# Substitutions in a minibinder against a Mahella Se/S carrier-like protein

The target was a putative Se/S carrier protein-like domain-containing protein from Mahella, and the sequence used may represent one domain of it.

Target sequence: MMDRVVVVRSRQQAFALENYLFSRGIKAAIASTPVGLGKGCSLSLWFYAKDTSLVASAIKALGIEIIGIYQKDNLNRWFKVSY

The site comprised a helical face running from Arg11 to Phe22, strand residues Ala29 to Ser32 and Leu43, and loop residues Ala28 and Cys41.

Starting minibinder, 65 residues: NAYIDFGGMSEKEQISLLLDYIEFQATMATINYLRAERGLSKEEEKEVHRIYREIIQELKKELLN

Predicted starting complex, target first:
């Protein structure tokens, strides 16, 4: 289950990030941003928590400014994580 | 293969998202081709982005309005 999301500032950022991760064999999906996560694009990049360091590296390599990375907890609530 | 979840979107929203995805793919394909062919400055890269943005915006007007 993909339990982390990158909340981006535009659809193009989500596309670029997914494309970068796909080329490196890292599973990710573009899907709706969880309700209540505040500002940002209505689409986000969903990924597995185990890949967070790789996703963070991709964000840095692409030079994009995101809103943040969030994780779903066991109570189905989202909280911002460091990366 | 990119995975895009369209759940909860109206038909017009889906078309809009697909047009934005086409913009991204066409832009990147053109940039990659030109880089390989002759190199590409940052200014030229921005121009490619502007051209495809204009094309997709016009298609949206014709298909969604």
């Amino acid at each position: 289950m993909m339990d982390r999301v990158v909340v981006v500032r535009s659809r193009q950022q989500a596309f670029a990030l997914e494309n970068y991760l796909f080329s490196r064999g890292i599973k990710a999906a573009i899907a709706s941003t969880p309700v209540g996560l505040g500002k940002g694009c209505s689409l986000s990049l969903w990924f597995y928590a185990k890949d967070t360091s790789l996703v963070a590296s991709a964000i840095k390599a692409l030079g994009i400014e995101i809103i943040g990375i969030y994780q779903k907890d066991n109570l189905n609530r989202w909280f911002k994580v460091s990366y | 293969n990119a995975y895009i979840d369209f759940g909860g979107m109206s038909e017009k929203e889906q078309i809009s998202l697909l047009l934005d995805y086409i913009e991204f793919q066409a832009t990147m394909a053109t940039i990659n081709y030109l880089r390989a062919e002759r190199g590409l400055s940052k200014e030229e890269e921005k121009e490619v982005h502007r051209i495809y943005r204009e094309i997709i915006q016009e298609l949206k007007k014709e298909l969604l309005n």

The binder's first strand paired with the target's strand, with binder Tyr3 and Asp5 making backbone hydrogen bonds to target Ile30. Its first helix presented Ser16, Leu17, Asp20, Tyr21 and Phe24 to the target's helix.

All structures and binding outcomes were computed, and none was tested experimentally. Each round made one substitution in the reference, meaning the best binder so far.

## Round 1: Leu17 to Gln

For the Leu17 to Gln variant, predicted affinity fell far below that of the reference. Leu17 had rested against target Arg11, Phe15 and Leu43, whereas the variant could not be placed reliably. A polar amide probably suited this largely greasy patch poorly, and leucine was retained.

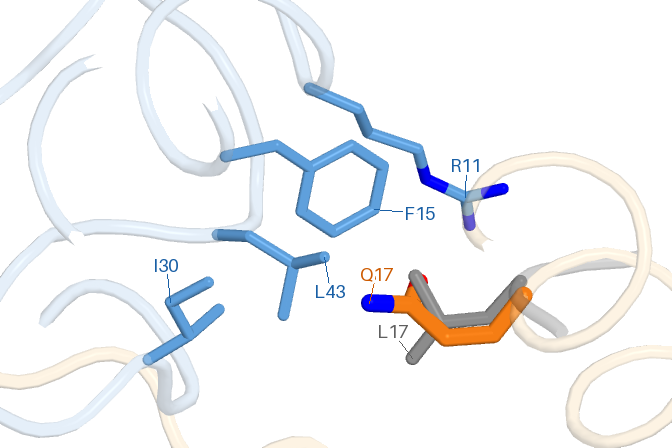
Leu17 to Gln overlaid on the earlier pose, with the old side chain gray, the new one orange, and target Arg11, Phe15, Ile30 and Leu43 blue. Here and below, any dashes link polar atoms that lie close in one sampled model; the text counts only contacts that most of the models share.

## Round 2: Ala2 to Gly

In terms of predicted binding, Ala2 to Gly left the binder on par with the reference. This loop alanine had only grazed target Glu18, and glycine grazed Glu18 and Phe22. The methyl group seemed to matter little, and the reference was unchanged.

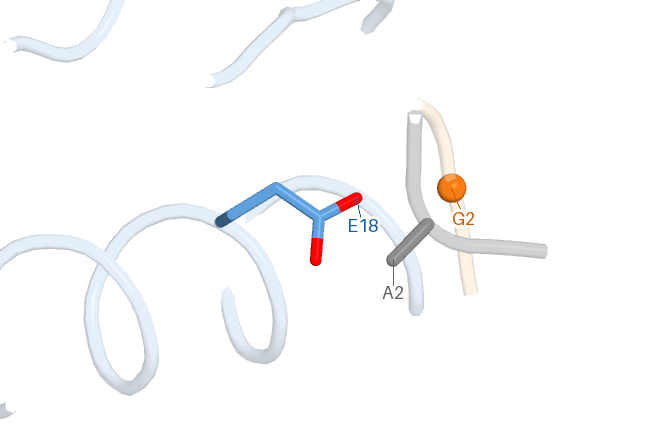
Ala2 to Gly, shown with target Glu18.

## Round 3: Gln25 to Glu

Gln25 to Glu gave a binder expected to bind about as well as the reference. A faint contact from the first helix to target Asn19 disappeared, apparently too marginal to be missed. The substitution was not adopted.

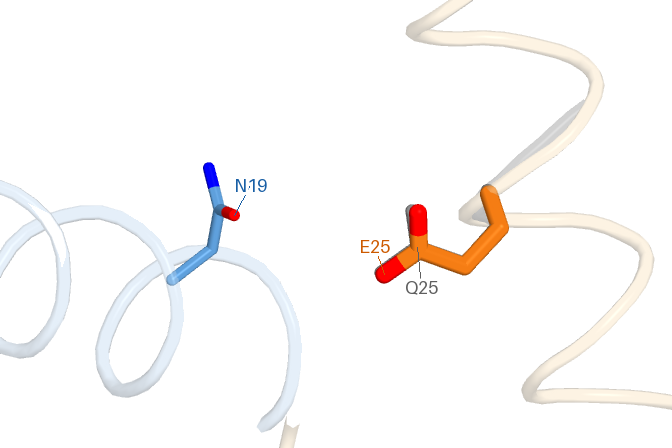
Gln25 to Glu, shown with target Asn19.

## Round 4: Phe24 to Leu

After Phe24 to Leu, the binder was predicted to hold the target far more loosely than the reference did. The ring had lain against target Phe15, Ala16 and Asn19, and without it the binding arrangement became uncertain. Hydrophobicity alone seemed insufficient here, so phenylalanine stayed.

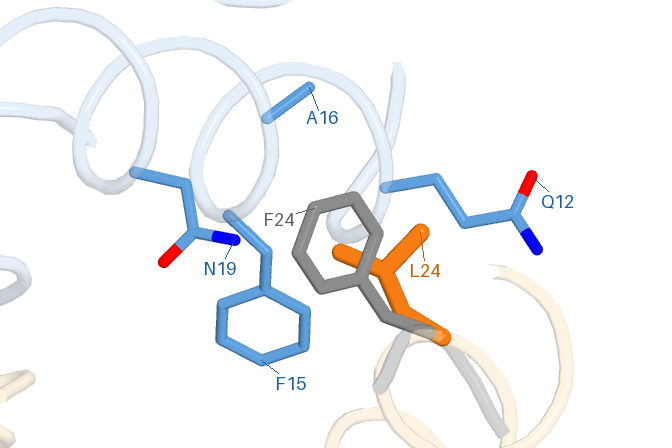
Phe24 to Leu, shown with target Gln12, Phe15, Ala16 and Asn19.

## Round 5: Tyr3 to Phe

When introduced into the binder's strand, Tyr3 to Phe had no appreciable effect on predicted binding. Both residues contacted target Ala29 and made the backbone hydrogen bond to Ile30, suggesting that the hydroxyl was dispensable. The reference kept tyrosine.

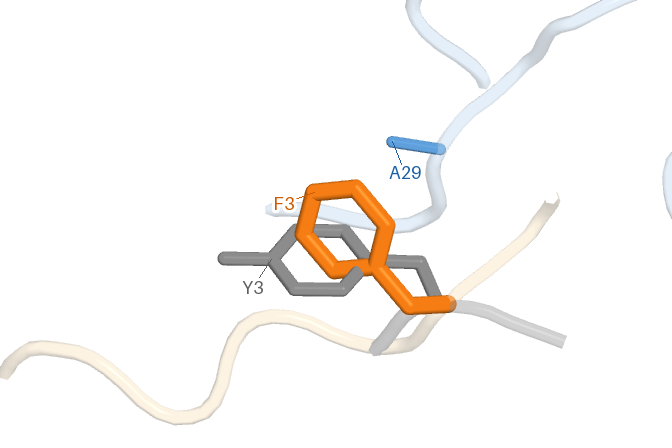
Tyr3 to Phe, shown with target Ala29.

## Round 6: Leu17 to Lys

For the Leu17 to Lys variant, computed affinity dropped sharply, and the reference stood. Leucine's contacts with target Arg11, Phe15 and Leu43 gave way to a complex with no dependable geometry. Lysine would plausibly have buried a charge beside nonpolar groups while also repelling Arg11.

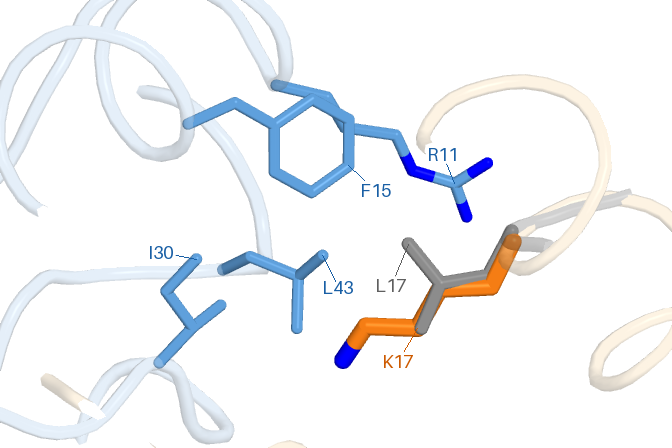
Leu17 to Lys overlaid on the earlier pose, with target Arg11, Phe15, Ile30 and Leu43.

## Round 7: Glu23 to Asn

In modelled binding, Glu23 to Asn was comparable to the reference and was not kept. A glancing contact with target Gln12 vanished, as did binder Asp20's backbone hydrogen bond to that residue. Binder Lys60 also came near the similarly charged target Arg11, yet these shifts had little net effect.

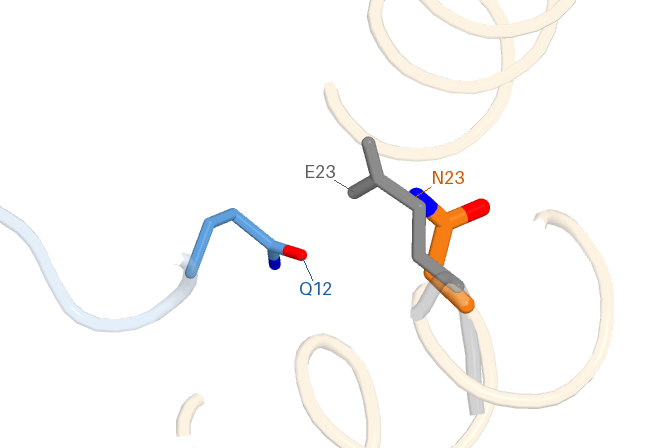
Glu23 to Asn, shown with target Gln12.

## Round 8: Phe24 to Met

Phe24 to Met produced a binder predicted to be looser than the reference, and it was set aside. The ring's fit against target Phe15, Ala16 and Asn19 was replaced by an uncertain placement. Flexible methionine cost less than leucine had, but presumably could not reproduce a broad, flat surface.

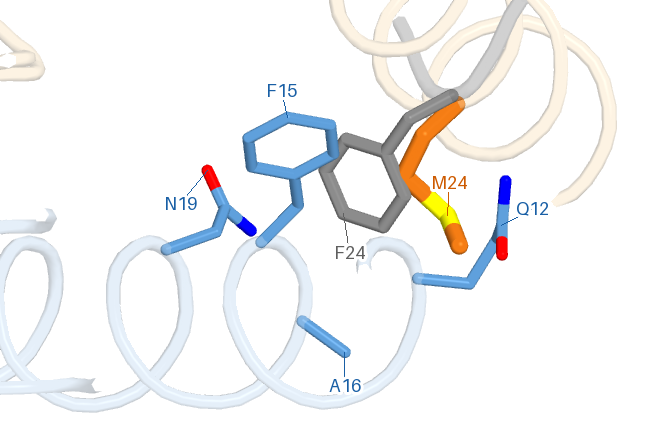
Phe24 to Met, shown with target Gln12, Phe15, Ala16 and Asn19.

## Round 9: Tyr3 to Asp

After Tyr3 to Asp, the binder was expected to hold on about as tightly as the reference, which stayed in place. Even this small, charged residue preserved the contact with target Ala29 and the hydrogen bond to Ile30. Strand pairing uses main-chain atoms, which likely explained the tolerance.

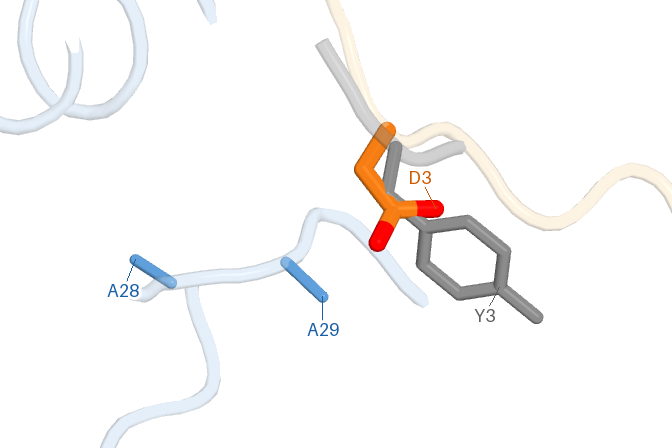
Tyr3 to Asp, shown with target Ala28 and Ala29.

## Round 10: Ser16 to Asp

When introduced into the first helix, Ser16 to Asp greatly improved predicted binding, and the variant became the reference. Serine's hydrogen bond to target Arg11 became a salt bridge, joining the one from binder Asp20. The added charge attraction apparently outweighed any repulsion from binder Lys60, which now lay near the same arginine.

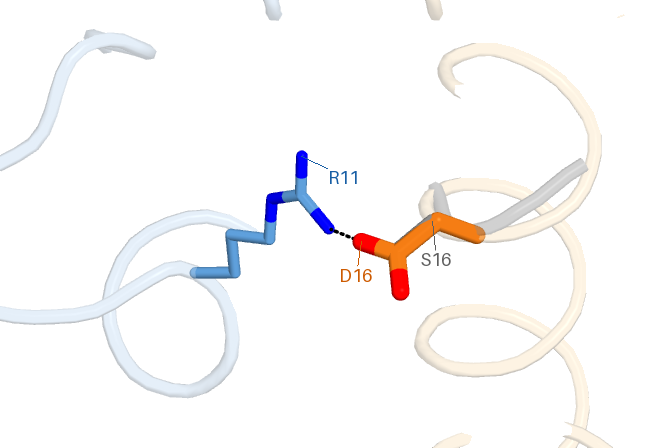
Ser16 to Asp, shown with target Arg11.

## Round 11: Glu44 to Asp

For the Glu44 to Asp variant, predicted affinity stayed level with the new reference. Neither residue, on the binder's second helix, made lasting contact with the target, consistent with a neutral result. Glutamate was retained.

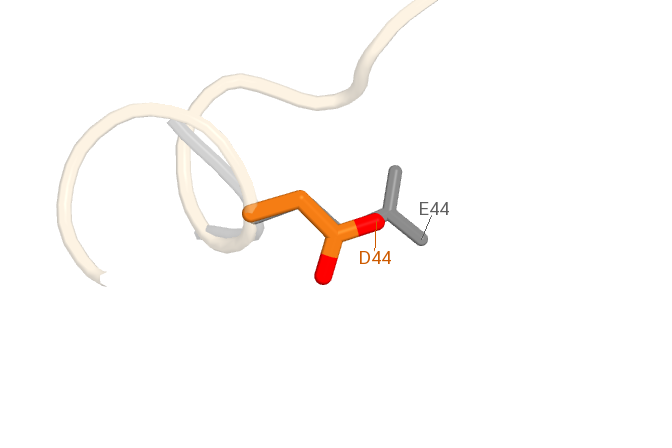
Glu44 to Asp, with no target residue near enough to draw.

## Round 12: Asp16 to Leu

In terms of computed binding, Asp16 to Leu made the binder far inferior to the reference. The salt bridge to target Arg11 was reduced to a light touch, and losing the close approach of binder Lys60 to Arg11 did not compensate. This supported charge pairing as the value of Asp16, which was kept.

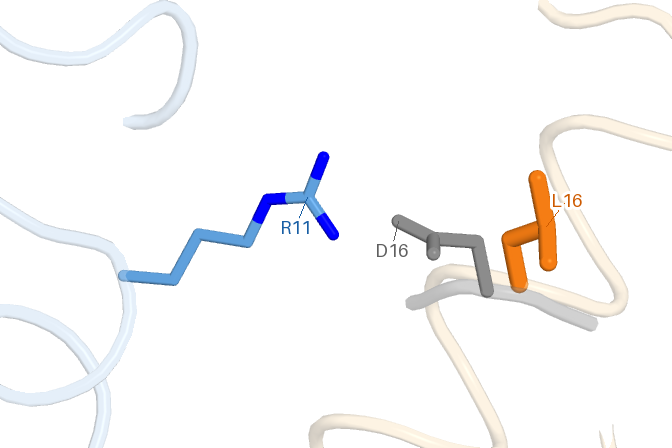
Asp16 to Leu, shown with target Arg11.

## Round 13: Tyr3 to Val

Tyr3 to Val yielded a binder predicted to match the reference, and it was not carried forward. Valine settled against target Glu18 while maintaining the backbone hydrogen bond to Ile30. Aromatic, acidic and branched side chains had all served similarly here.

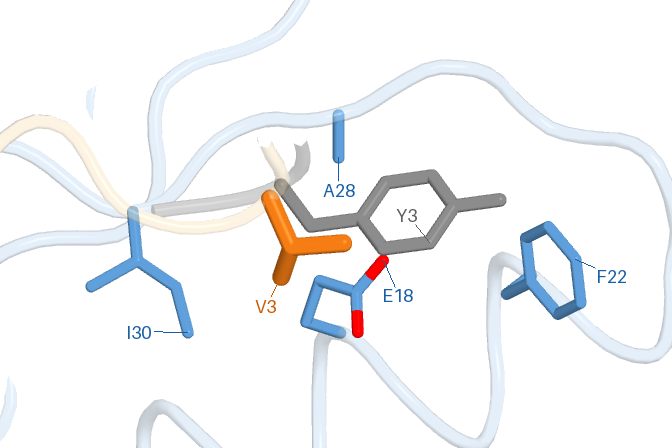
Tyr3 to Val, shown with target Glu18, Phe22, Ala28 and Ile30.

## Round 14: Asp20 to Ser

After Asp20 to Ser, the binder's modelled grip was looser than that of the reference. Serine preserved the backbone hydrogen bond to target Gln12 and the contact with Phe15, but a hydrogen bond replaced the salt bridge and packing with Arg11. As at position 16, the arginine seemed to prefer a charged partner, and aspartate stayed.

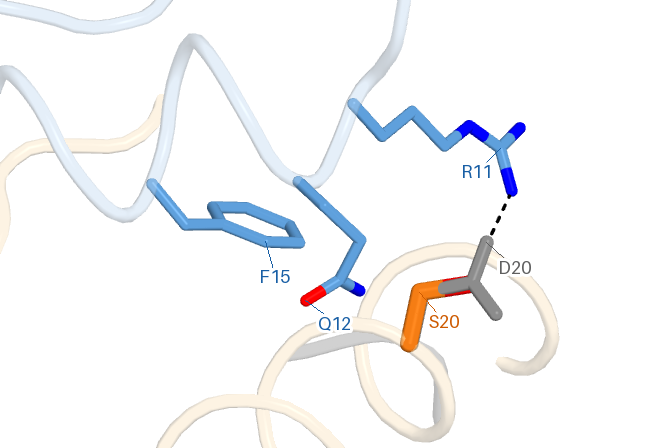
Asp20 to Ser, shown with target Arg11, Gln12 and Phe15.

## Round 15: Phe24 to Val

When introduced into the reference, Phe24 to Val impaired predicted binding and was discarded. Valine still met target Phe15 and Ala16, but contacted Gln12 instead of Asn19. Binder Gln25 now touched and hydrogen-bonded to target Asn19, binder Met28 reached target Ala16, and binder Asp20 lost its bond to target Gln12. This rearrangement apparently could not make up for the ring.

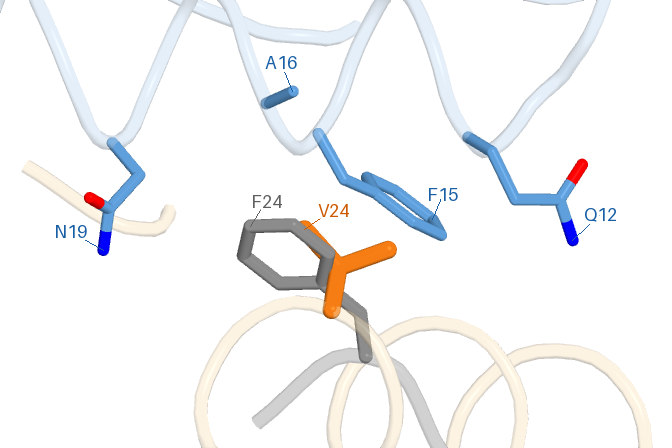
Phe24 to Val, shown with target Gln12, Phe15, Ala16 and Asn19.

## Round 16: Gly7 to Lys

For the Gly7 to Lys variant, predicted affinity rose, making it the new reference. This loop position only brushed target Ser32 both before and after, so the contacts did not explain the gain.

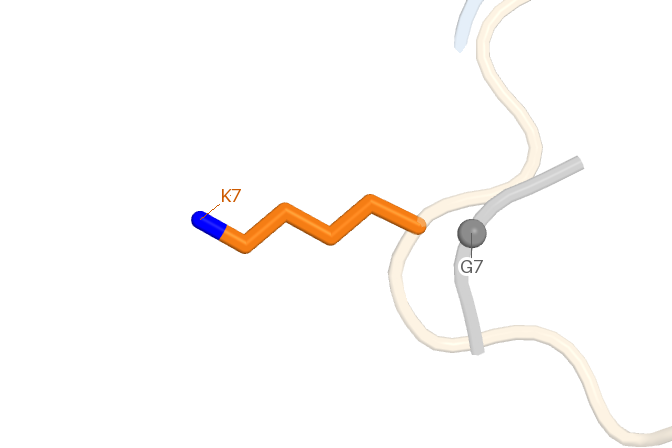
Gly7 to Lys, with no target residue near enough to draw.

## Round 17: Leu17 to Val

In terms of predicted binding, Leu17 to Val made the binder superior to the reference, and it was adopted. Valine remained against target Leu43 but gave up leucine's contacts with Arg11 and Phe15. Unlike glutamine and lysine it kept the position nonpolar, which may explain why it was tolerated, although the contacts did not show why it beat leucine.

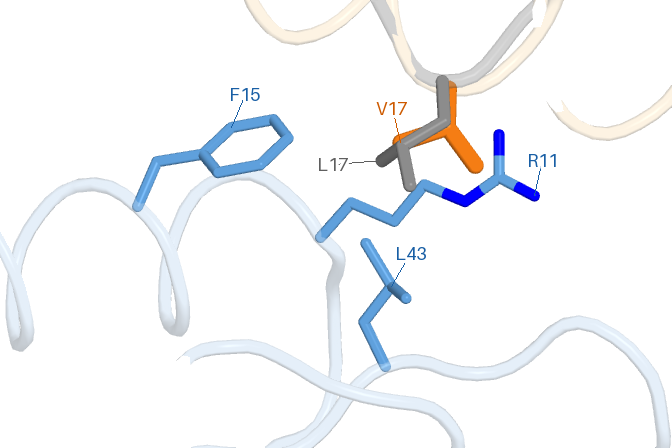
Leu17 to Val, shown with target Arg11, Phe15 and Leu43.

## The final design

The best design combined Ser16 to Asp, Gly7 to Lys and Leu17 to Val. It was predicted to bind far better than the starting binder, with a confidently modelled interface.

Final sequence: NAYIDFKGMSEKEQIDVLLDYIEFQATMATINYLRAERGLSKEEEKEVHRIYREIIQELKKELLN

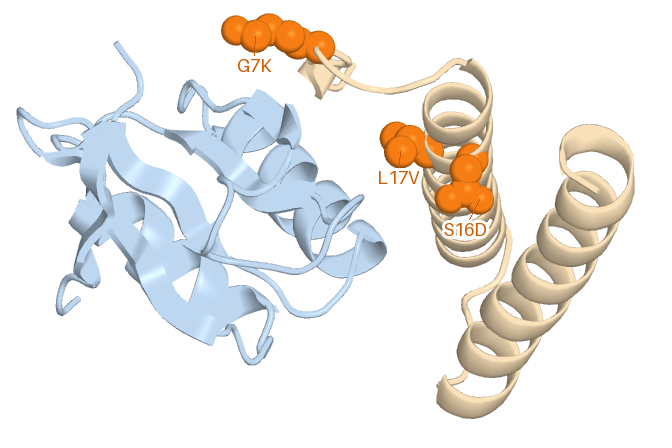
The final complex, with the target pale blue, the binder pale orange, and side chains that differ from the start as orange spheres.

## What this target wants from a binder

The predictions favored acidic side chains at binder positions 16 and 20, where aspartates formed salt bridges with target Arg11. Between them, position 17 called for a nonpolar residue against target Leu43, with valine the best of those tried. At position 24 they favored phenylalanine, lying across target Phe15, Ala16 and Asn19. Binder Tyr21 also met Phe15 but was never varied.

Binder residues 3 to 5 held the strand pairing at target Ile30, with considerable side-chain freedom at position 3. Lysine was preferred to glycine at position 7 for unclear reasons, while the substitutions at 2, 23, 25 and 44 made little difference.

The predictions argued against uncharged replacements for the aspartates at 16 and 20, polar or charged residues at 17, and smaller nonaromatic side chains at 24.